# Reshaping a nanobody interface with a Clostridiaceae PqqD family protein

The target is a PqqD family protein from Clostridiaceae, possibly a single domain of it: MEVFSMVRNVYKRNILYRIRKLDNRNILFGPSHCLELNELALLIWNNLNGENNTEYLINLIQSQYEEIDKETIEKDILDFIEGLADKNIINACV

The starting binder is a 114-residue nanobody: DVQLQESGGGLVQAGGSLRLSCAASGSSFPKYMVGWWRQAPGKEREFVARISRGKKTKLADSVKGRFTISIDSAENTLALQMNRLKPEDTAVYYCFAGKFLIYWGQGTQVTVSS

Co-folded model of the target and the binder:
Amino acid sequence: MEVFSMVRNVYKRNILYRIRKLDNRNILFGPSHCLELNELALLIWNNLNGENNTEYLINLIQSQYEEIDKETIEKDILDFIEGLADKNIINACV
Amino acid sequence: DVQLQESGGGLVQAGGSLRLSCAASGSSFPKYMVGWWRQAPGKEREFVARISRGKKTKLADSVKGRFTISIDSAENTLALQMNRLKPEDTAVYYCFAGKFLIYWGQGTQVTVSS
């Protein structure tokens, strides 16, 4: 088990960012950014609670799309999460 | 960045058929989740149909049995076949696509006259 990587891959939502439903669309809204999330992204967002590591999130999404290989899902989720972290929409937990 | 372009909208009589198309440009079609929403005047945008990467489809109850969604990977094109159209189907139809963030097309008007 890769215990040290699990600590480095845990993220928590920045409290200044919130989901706002507008015209049946899910808008992630905050001081510097406004992003429209699809169903998959909303599921990830709701699980970015400072307790779930990235592997948990990958497995969660994989169960929704069993026909997609885990390596592809892993890469795409990591890119999405890193993008959120780079914008300070989520924060790494130490 | 994906740009989506709808086509195939127009005026049709009740009971008729239309086929909408949505093409992606600039990059490969983001196939995690693609589909169609529509918006009638004065109403919120509502879900119509989606197809996911595993080729599982979902349709809104109001269009089941009448609409069919498909994707042609070779042509990088999403389609919505609309049969037995009703005046209540009158709306601007929006194509959407994305892995996690949603990209929308410009919309195409469908008008169903009685």
């Amino acid at each position: 088990m890769e215990v040290f990587s699990m600590v480095r891959n845990v993220y928590k939502r920045n409290i200044l960012y919130r989901i706002r439903k507008l015209d049946n669309r899910n808008i992630l809204f905050g001081p510097s950014h406004c992003l429209e999330l699809n169903e998959l992204a909303l599921l990830i967002w709701n699980n970015l609670n400072g307790e779930n590591n990235t592997e948990y999130l990958i497995n969660l999404i994989q169960s929704q799309y069993e026909e997609i290989d885990k390596e592809t899902i892993e890469k795409d989720i990591l890119d999405f999460i890193e993008g959120l972290a780079d914008k300070n929409i989520i924060n790494a937990c130490v | 960045d994906v740009q989506l372009q709808e086509s195939g909208g127009g005026l049709v009589q009740a009971g008729g058929s239309l086929r909408l198309s949505c093409a992606a440009s600039g990059s490969s079609f983001p196939k995690y989740m693609v589909g169609w929403w529509r918006q009638a005047p004065g109403k919120e945008r509502e879900f119509v149909a989606r197809i996911s990467r595993g080729k599982k489809t979902k349709l809104a109850d109001s269009v089941k049995g009448r609409f069919t969604i498909s994707i042609d990977s070779a042509e990088n094109t999403l389609a919505l076949q609309m049969n037995r159209l009703k005046p209540e189907d009158t709306a601007v139809y929006y194509c959407f696509a994305g892995k996690f963030l949603i990209y929308w097309g410009q919309g195409t008007q469908v008008t169903v006259s009685s």

Both chains are numbered sequentially, with no antibody numbering scheme. All structures and binding effects here are computed, not measured.

The site combines a hydrophobic patch on the target's helices (Leu40, Ala41, Ile44, Ile77, Phe80), acidic Asp76 beside it, and a strand running from Leu35 through Leu37 into a loop at Asn38. The binder's CDR3 lies along this strand and puts Phe100 against the patch. CDR1 and CDR2 approach target Glu39, Tyr65 and Ile68, while the framework meets target Asp23 to Arg25.

## Step 1: Y32H/F100Y

Y32H/F100Y is strongly disfavored by the calculation. In the starting binder, Tyr32 of CDR1 hydrogen-bonds to target Asp76 and Phe100 rests against the hydrophobic patch. The variant cannot be placed reliably, so its contacts are unknown. A hydroxyl may be costly among those nonpolar side chains, but His32 could also be responsible.

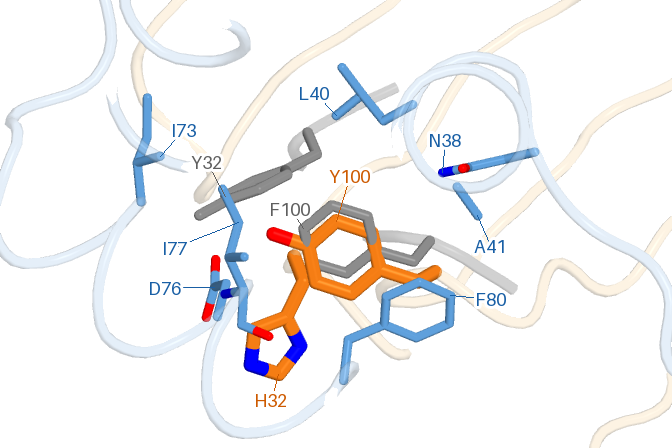
F100Y and Y32H near target Leu40, Asp76, Ile77 and Phe80, with old side chains in gray, new ones in orange and target residues in blue. In every panel, a dashed line is a polar contact in that particular model; only those that persist from model to model count as bonds in the text.

## Step 2: K56Y/F100S

The predicted effect of K56Y/F100S is strongly negative. Again no dependable binding mode emerges. Binder Lys56 in CDR2 has no persistent contact to lose, so the likelier cause is small, polar Ser100, which could not cover the surface the phenyl ring does.

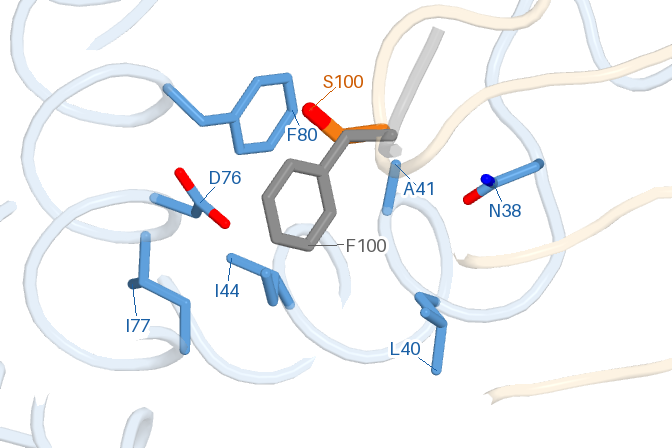
F100S by target Leu40, Ile44, Ile77 and Phe80, with the variant superposed on the earlier design's pose.

## Step 3: R53M/K56N

R53M/K56N is predicted to be neutral and is not kept. Binder Met53 retains the arginine's contact with target Ile68 and adds Tyr65, while Asn56, like the lysine, stays unengaged. In this pose a long nonpolar side chain seems to serve as well as arginine at 53.

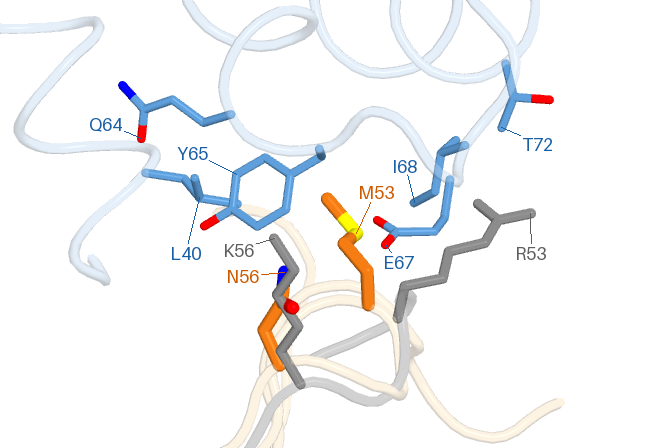
R53M and K56N shown with target Tyr65, Glu67 and Ile68.

## Step 4: Y32F/R50L

Y32F/R50L ranks lower than the starting design. Lacking the hydroxyl, binder Phe32 loses the hydrogen bond to target Asp76 and sits against Tyr65 and Ile68. Leu50 in CDR2 gives up the arginine's salt bridge to target Glu39, and some framework contacts with target Asp23 and Asn24 disappear. Either lost polar interaction could explain the drop.

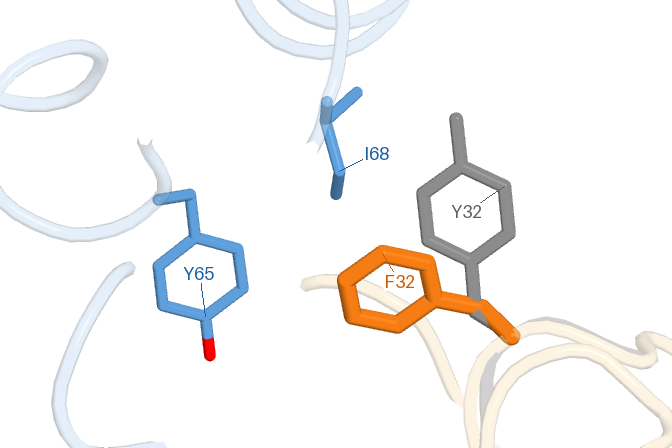
Y32F beside target Tyr65 and Ile68, with the old binder superposed on the new pose.

## Step 5: R50I/I102V

With R50I/I102V the ranking is essentially unchanged, and the starting design stays. The salt bridge to target Glu39 is again lost, which suggests it is dispensable and makes Y32F the likelier cause in step 4. Binder Val102 in CDR3 keeps the main-chain hydrogen bond to target Glu36, although the shorter side chain no longer reaches Leu37.

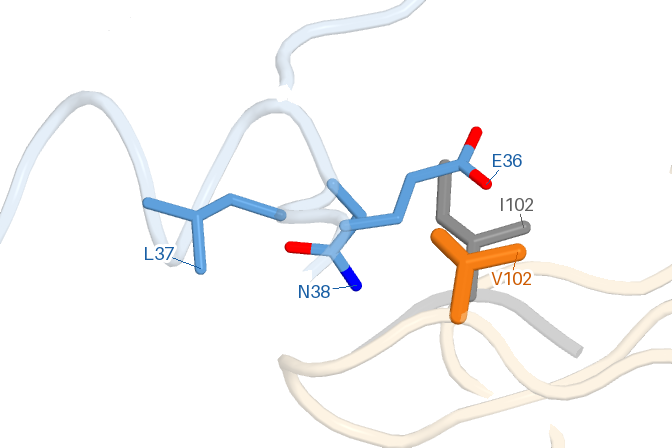
I102V alongside target Glu36, Leu37 and Asn38.

## Step 6: G54T/K99R

G54T/K99R is predicted to be deleterious. Binder Arg99 in CDR3 preserves the lysine's salt bridge to target Asp76 but loses its packing against that residue. Thr54, like the glycine, only grazes target Glu67, and CDR2 loses contacts with Glu39 and Ile68. A bulkier charged group or a stiffer CDR2 might disturb the fit.

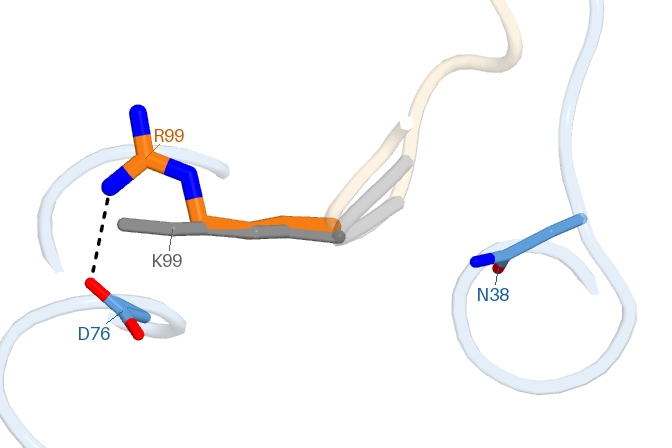
K99R with target Asn38 and Asp76.

## Step 7: K99H/F100M

The calculation disfavors K99H/F100M. Binder His99 offers target Asp76 a hydrogen bond in place of a salt bridge, and some framework contacts are lost. Met100 touches the same hydrophobic residues as phenylalanine, so a flexible nonpolar side chain can occupy the patch. The cost could lie in the missing charge, the missing ring or both.

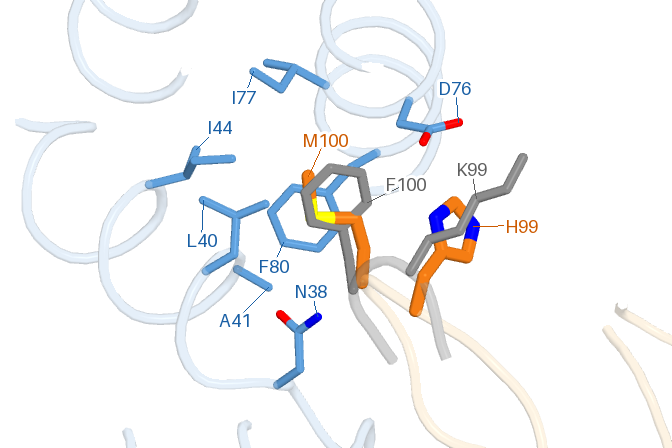
F100M and K99H with target Asn38, Leu40, Asp76 and Phe80.

## Step 8: S52T/I102T

S52T/I102T ranks higher and becomes the best design so far. Binder Thr52 in CDR2 keeps the serine's contact with target Tyr65 and adds a hydrogen bond to Glu67, while binder Met33 also meets Tyr65. Thr102 holds the main-chain bond to target Glu36 but withdraws from Leu37 and Asn38. The contacts thus point to position 52 as the probable source of the gain.

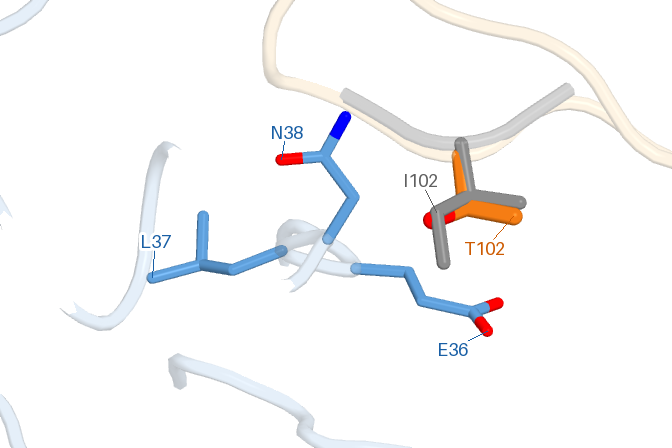
I102T next to target Glu36, Leu37 and Asn38.

## Step 9: T52S/K55G

The predicted effect of T52S/K55G is negative, so Thr52 stays. Binder Ser52 only brushes target Tyr65 and Glu67, consistent with threonine's methyl group helping to seat the hydroxyl in this pose. Position 55 has no lasting contact either way, though glycine could loosen the loop.

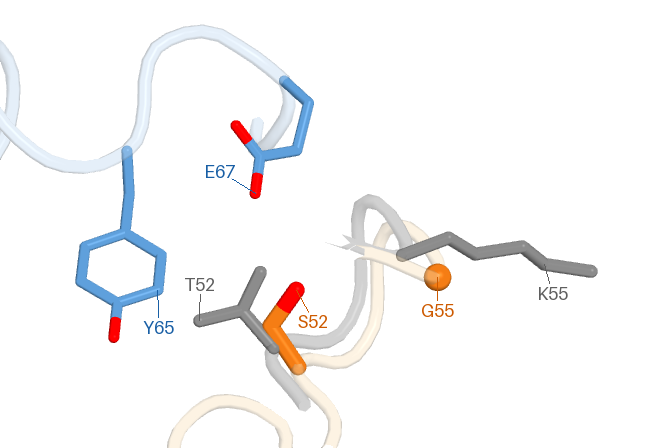
T52S and K55G with target Tyr65 and Glu67.

## Step 10: G98D/L101I

G98D/L101I is favored by the calculation, and both CDR3 replacements are carried forward. Where binder Gly98 scarcely reaches target Asn38, Asp98 packs against it and hydrogen-bonds to it, a natural pairing of carboxylate and amide. Ile101 keeps the leucine's contact with target Leu35 and adds Phe80.

The pose also shifts: binder Arg53 gains a salt bridge to target Asp76, while binder Tyr32 leaves target Leu40, Ile68 and Ile73. Either replacement, or the rearrangement, may supply the gain.

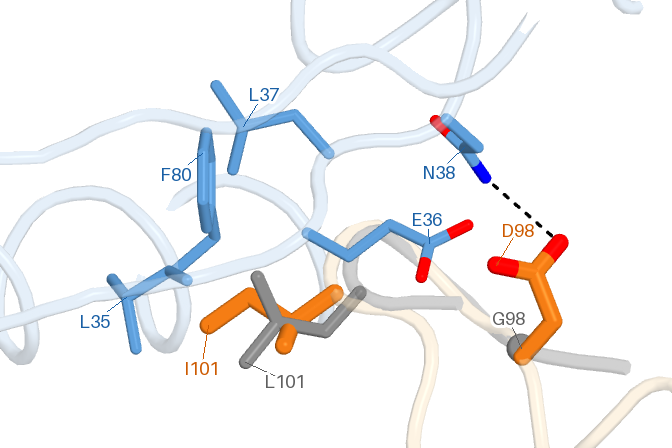
L101I and G98D with target Leu35, Asn38 and Phe80.

## Step 11: M33L/D98N

M33L/D98N ranks below the best design so far. Binder Asn98 still hydrogen-bonds to target Asn38, and neither side chain at CDR1 position 33 holds a contact, so local interactions do not explain the result. Elsewhere, binder Tyr32 returns to target Asp76 and Arg53 loses its salt bridge there. Asp98's charge may help sustain the shifted arrangement, though M33L cannot be excluded.

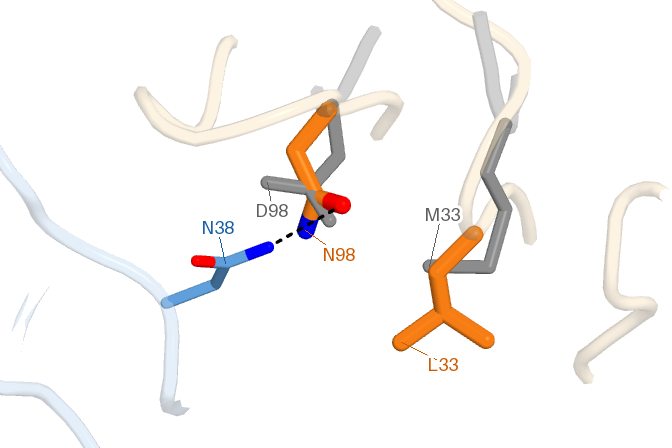
D98N and M33L shown with target Asn38.

## Step 12: R53V/K99R

A deleterious effect is predicted for R53V/K99R. Short, uncharged Val53 loses both the packing on target Ile68 and the salt bridge to Asp76, whereas binder Arg99 reproduces the lysine's contacts. Arg53 therefore seems to matter now that it reaches Asp76, although K99R also features in the decline at step 6.

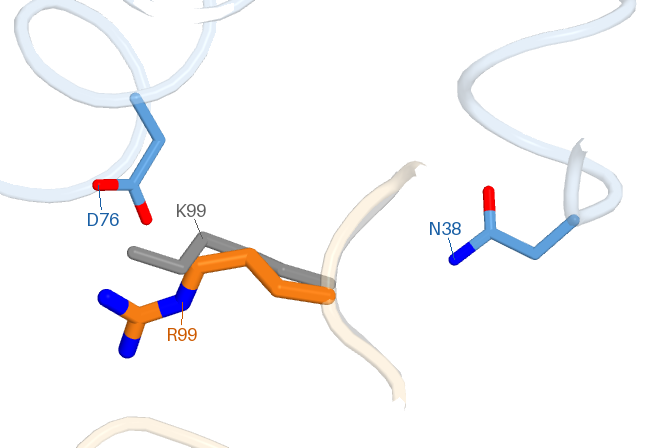
K99R near target Asn38 and Asp76.

## Step 13: T57I/T102I

T57I/T102I is predicted to be beneficial and becomes the best design so far. Restoring binder Ile102 recovers the packing on target Leu37 and Asn38, although binder Lys99 loses its backbone hydrogen bond to Asn38. Position 57 in CDR2 stays out of steady contact. Fuller coverage of the strand is a plausible explanation, but an indirect contribution from Ile57 remains possible.

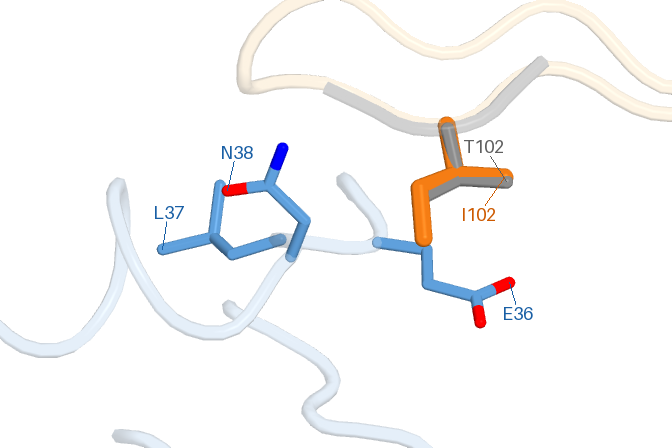
T102I against target Glu36, Leu37 and Asn38.

## Step 14: T52S/G54R

The calculation favors T52S/G54R, and both replacements are kept. Binder Arg54 reaches a target loop that the glycine does not, lying against Glu67 and hydrogen-bonding to its backbone. Unlike in step 9, Thr52 has no stable contact to give up, so the arginine probably accounts for the gain.

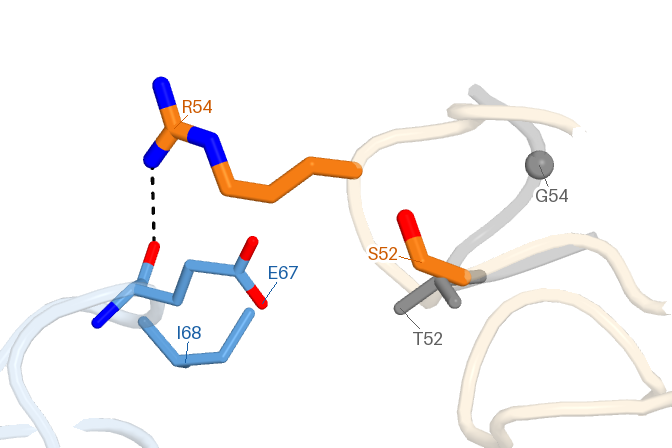
G54R by target Glu67 and Ile68, shown with T52S and with the old binder superposed on the new pose.

## Step 15: D98L/F100A

D98L/F100A ranks far lower than the best design so far. No trustworthy pose is found. Leucine cannot replace binder Asp98's side-chain hydrogen bond to target Asn38, and alanine is too small to cover the hydrophobic patch, where Phe100 now also touches target Ile61. Both losses may contribute.

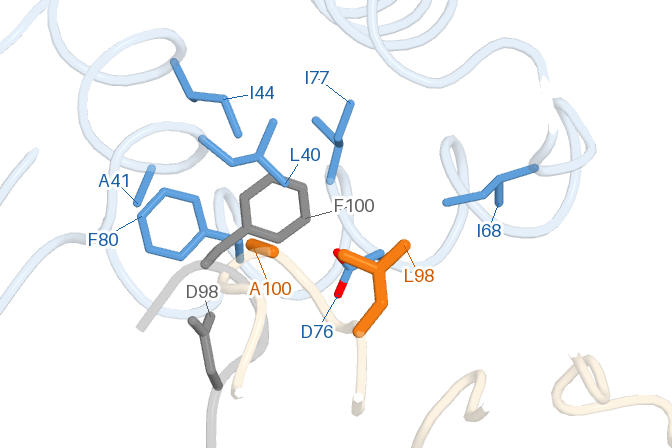
F100A and D98L with target Leu40, Ile44, Ile77 and Phe80.

## Step 16: K99N/I101K

K99N/I101K has a negative predicted effect and is set aside. Binder Asn99 loses the salt bridge and only skims target Asp76. Lys101 still lies against target Phe80, and also Leu35, but brings a positive charge near target Lys87, which loses its salt bridge to binder Asp1. Both replacements appear to worsen the charge match.

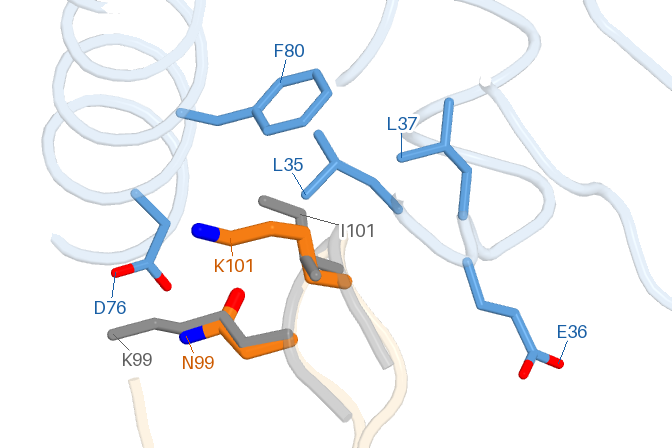
I101K and K99N with target Leu35, Asp76 and Phe80.

## The final design

The best design overall comes from step 14: DVQLQESGGGLVQAGGSLRLSCAASGSSFPKYMVGWWRQAPGKEREFVARISRRKKIKLADSVKGRFTISIDSAENTLALQMNRLKPEDTAVYYCFADKFIIYWGQGTQVTVSS

It differs from the start by G54R/T57I/G98D/L101I, positions 52 and 102 having returned to their original residues. It ranks far higher than the start in the calculation, and its interface is predicted with confidence.

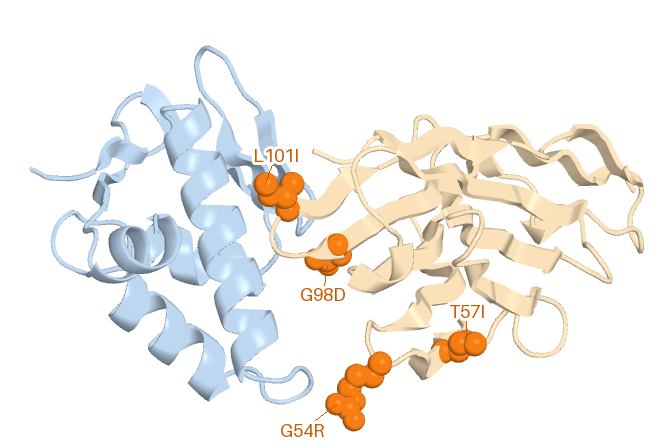
The whole final complex, with the target in pale blue, the binder in pale orange and side chains that differ from the start as orange spheres.

## What this target wants from a binder

Replacements are always tested in pairs, so preferences at single positions are inferences.

The predictions favor an interface carried by CDR3, with a large nonpolar side chain at binder position 100 on the patch around target Leu40, Ile44, Ile77 and Phe80. Every variant lacking Phe100 ranks lower, and those with tyrosine, serine or alanine far lower. Main-chain hydrogen bonds from binder 100 and 102 to target Asn38 and Glu36 hold the loop along the strand. Isoleucine suits binder 101 and 102, covering target Phe80 and Leu37 respectively, and aspartate at 98 partners target Asn38.

Around this core, the predictions favor positive charge at target Asp76, from binder Lys99 and Arg53, and a long hydrogen-bond donor at binder 54 to reach the backbone of target Glu67. In the framework, Trp104 hydrogen-bonds to target Glu36 and Asp1 pairs with target Lys87.

The changes to avoid, as predicted, are shrinking position 100 or making it polar, removing the charges that meet target Asp76, and placing a positive charge at 101, close to target Lys87.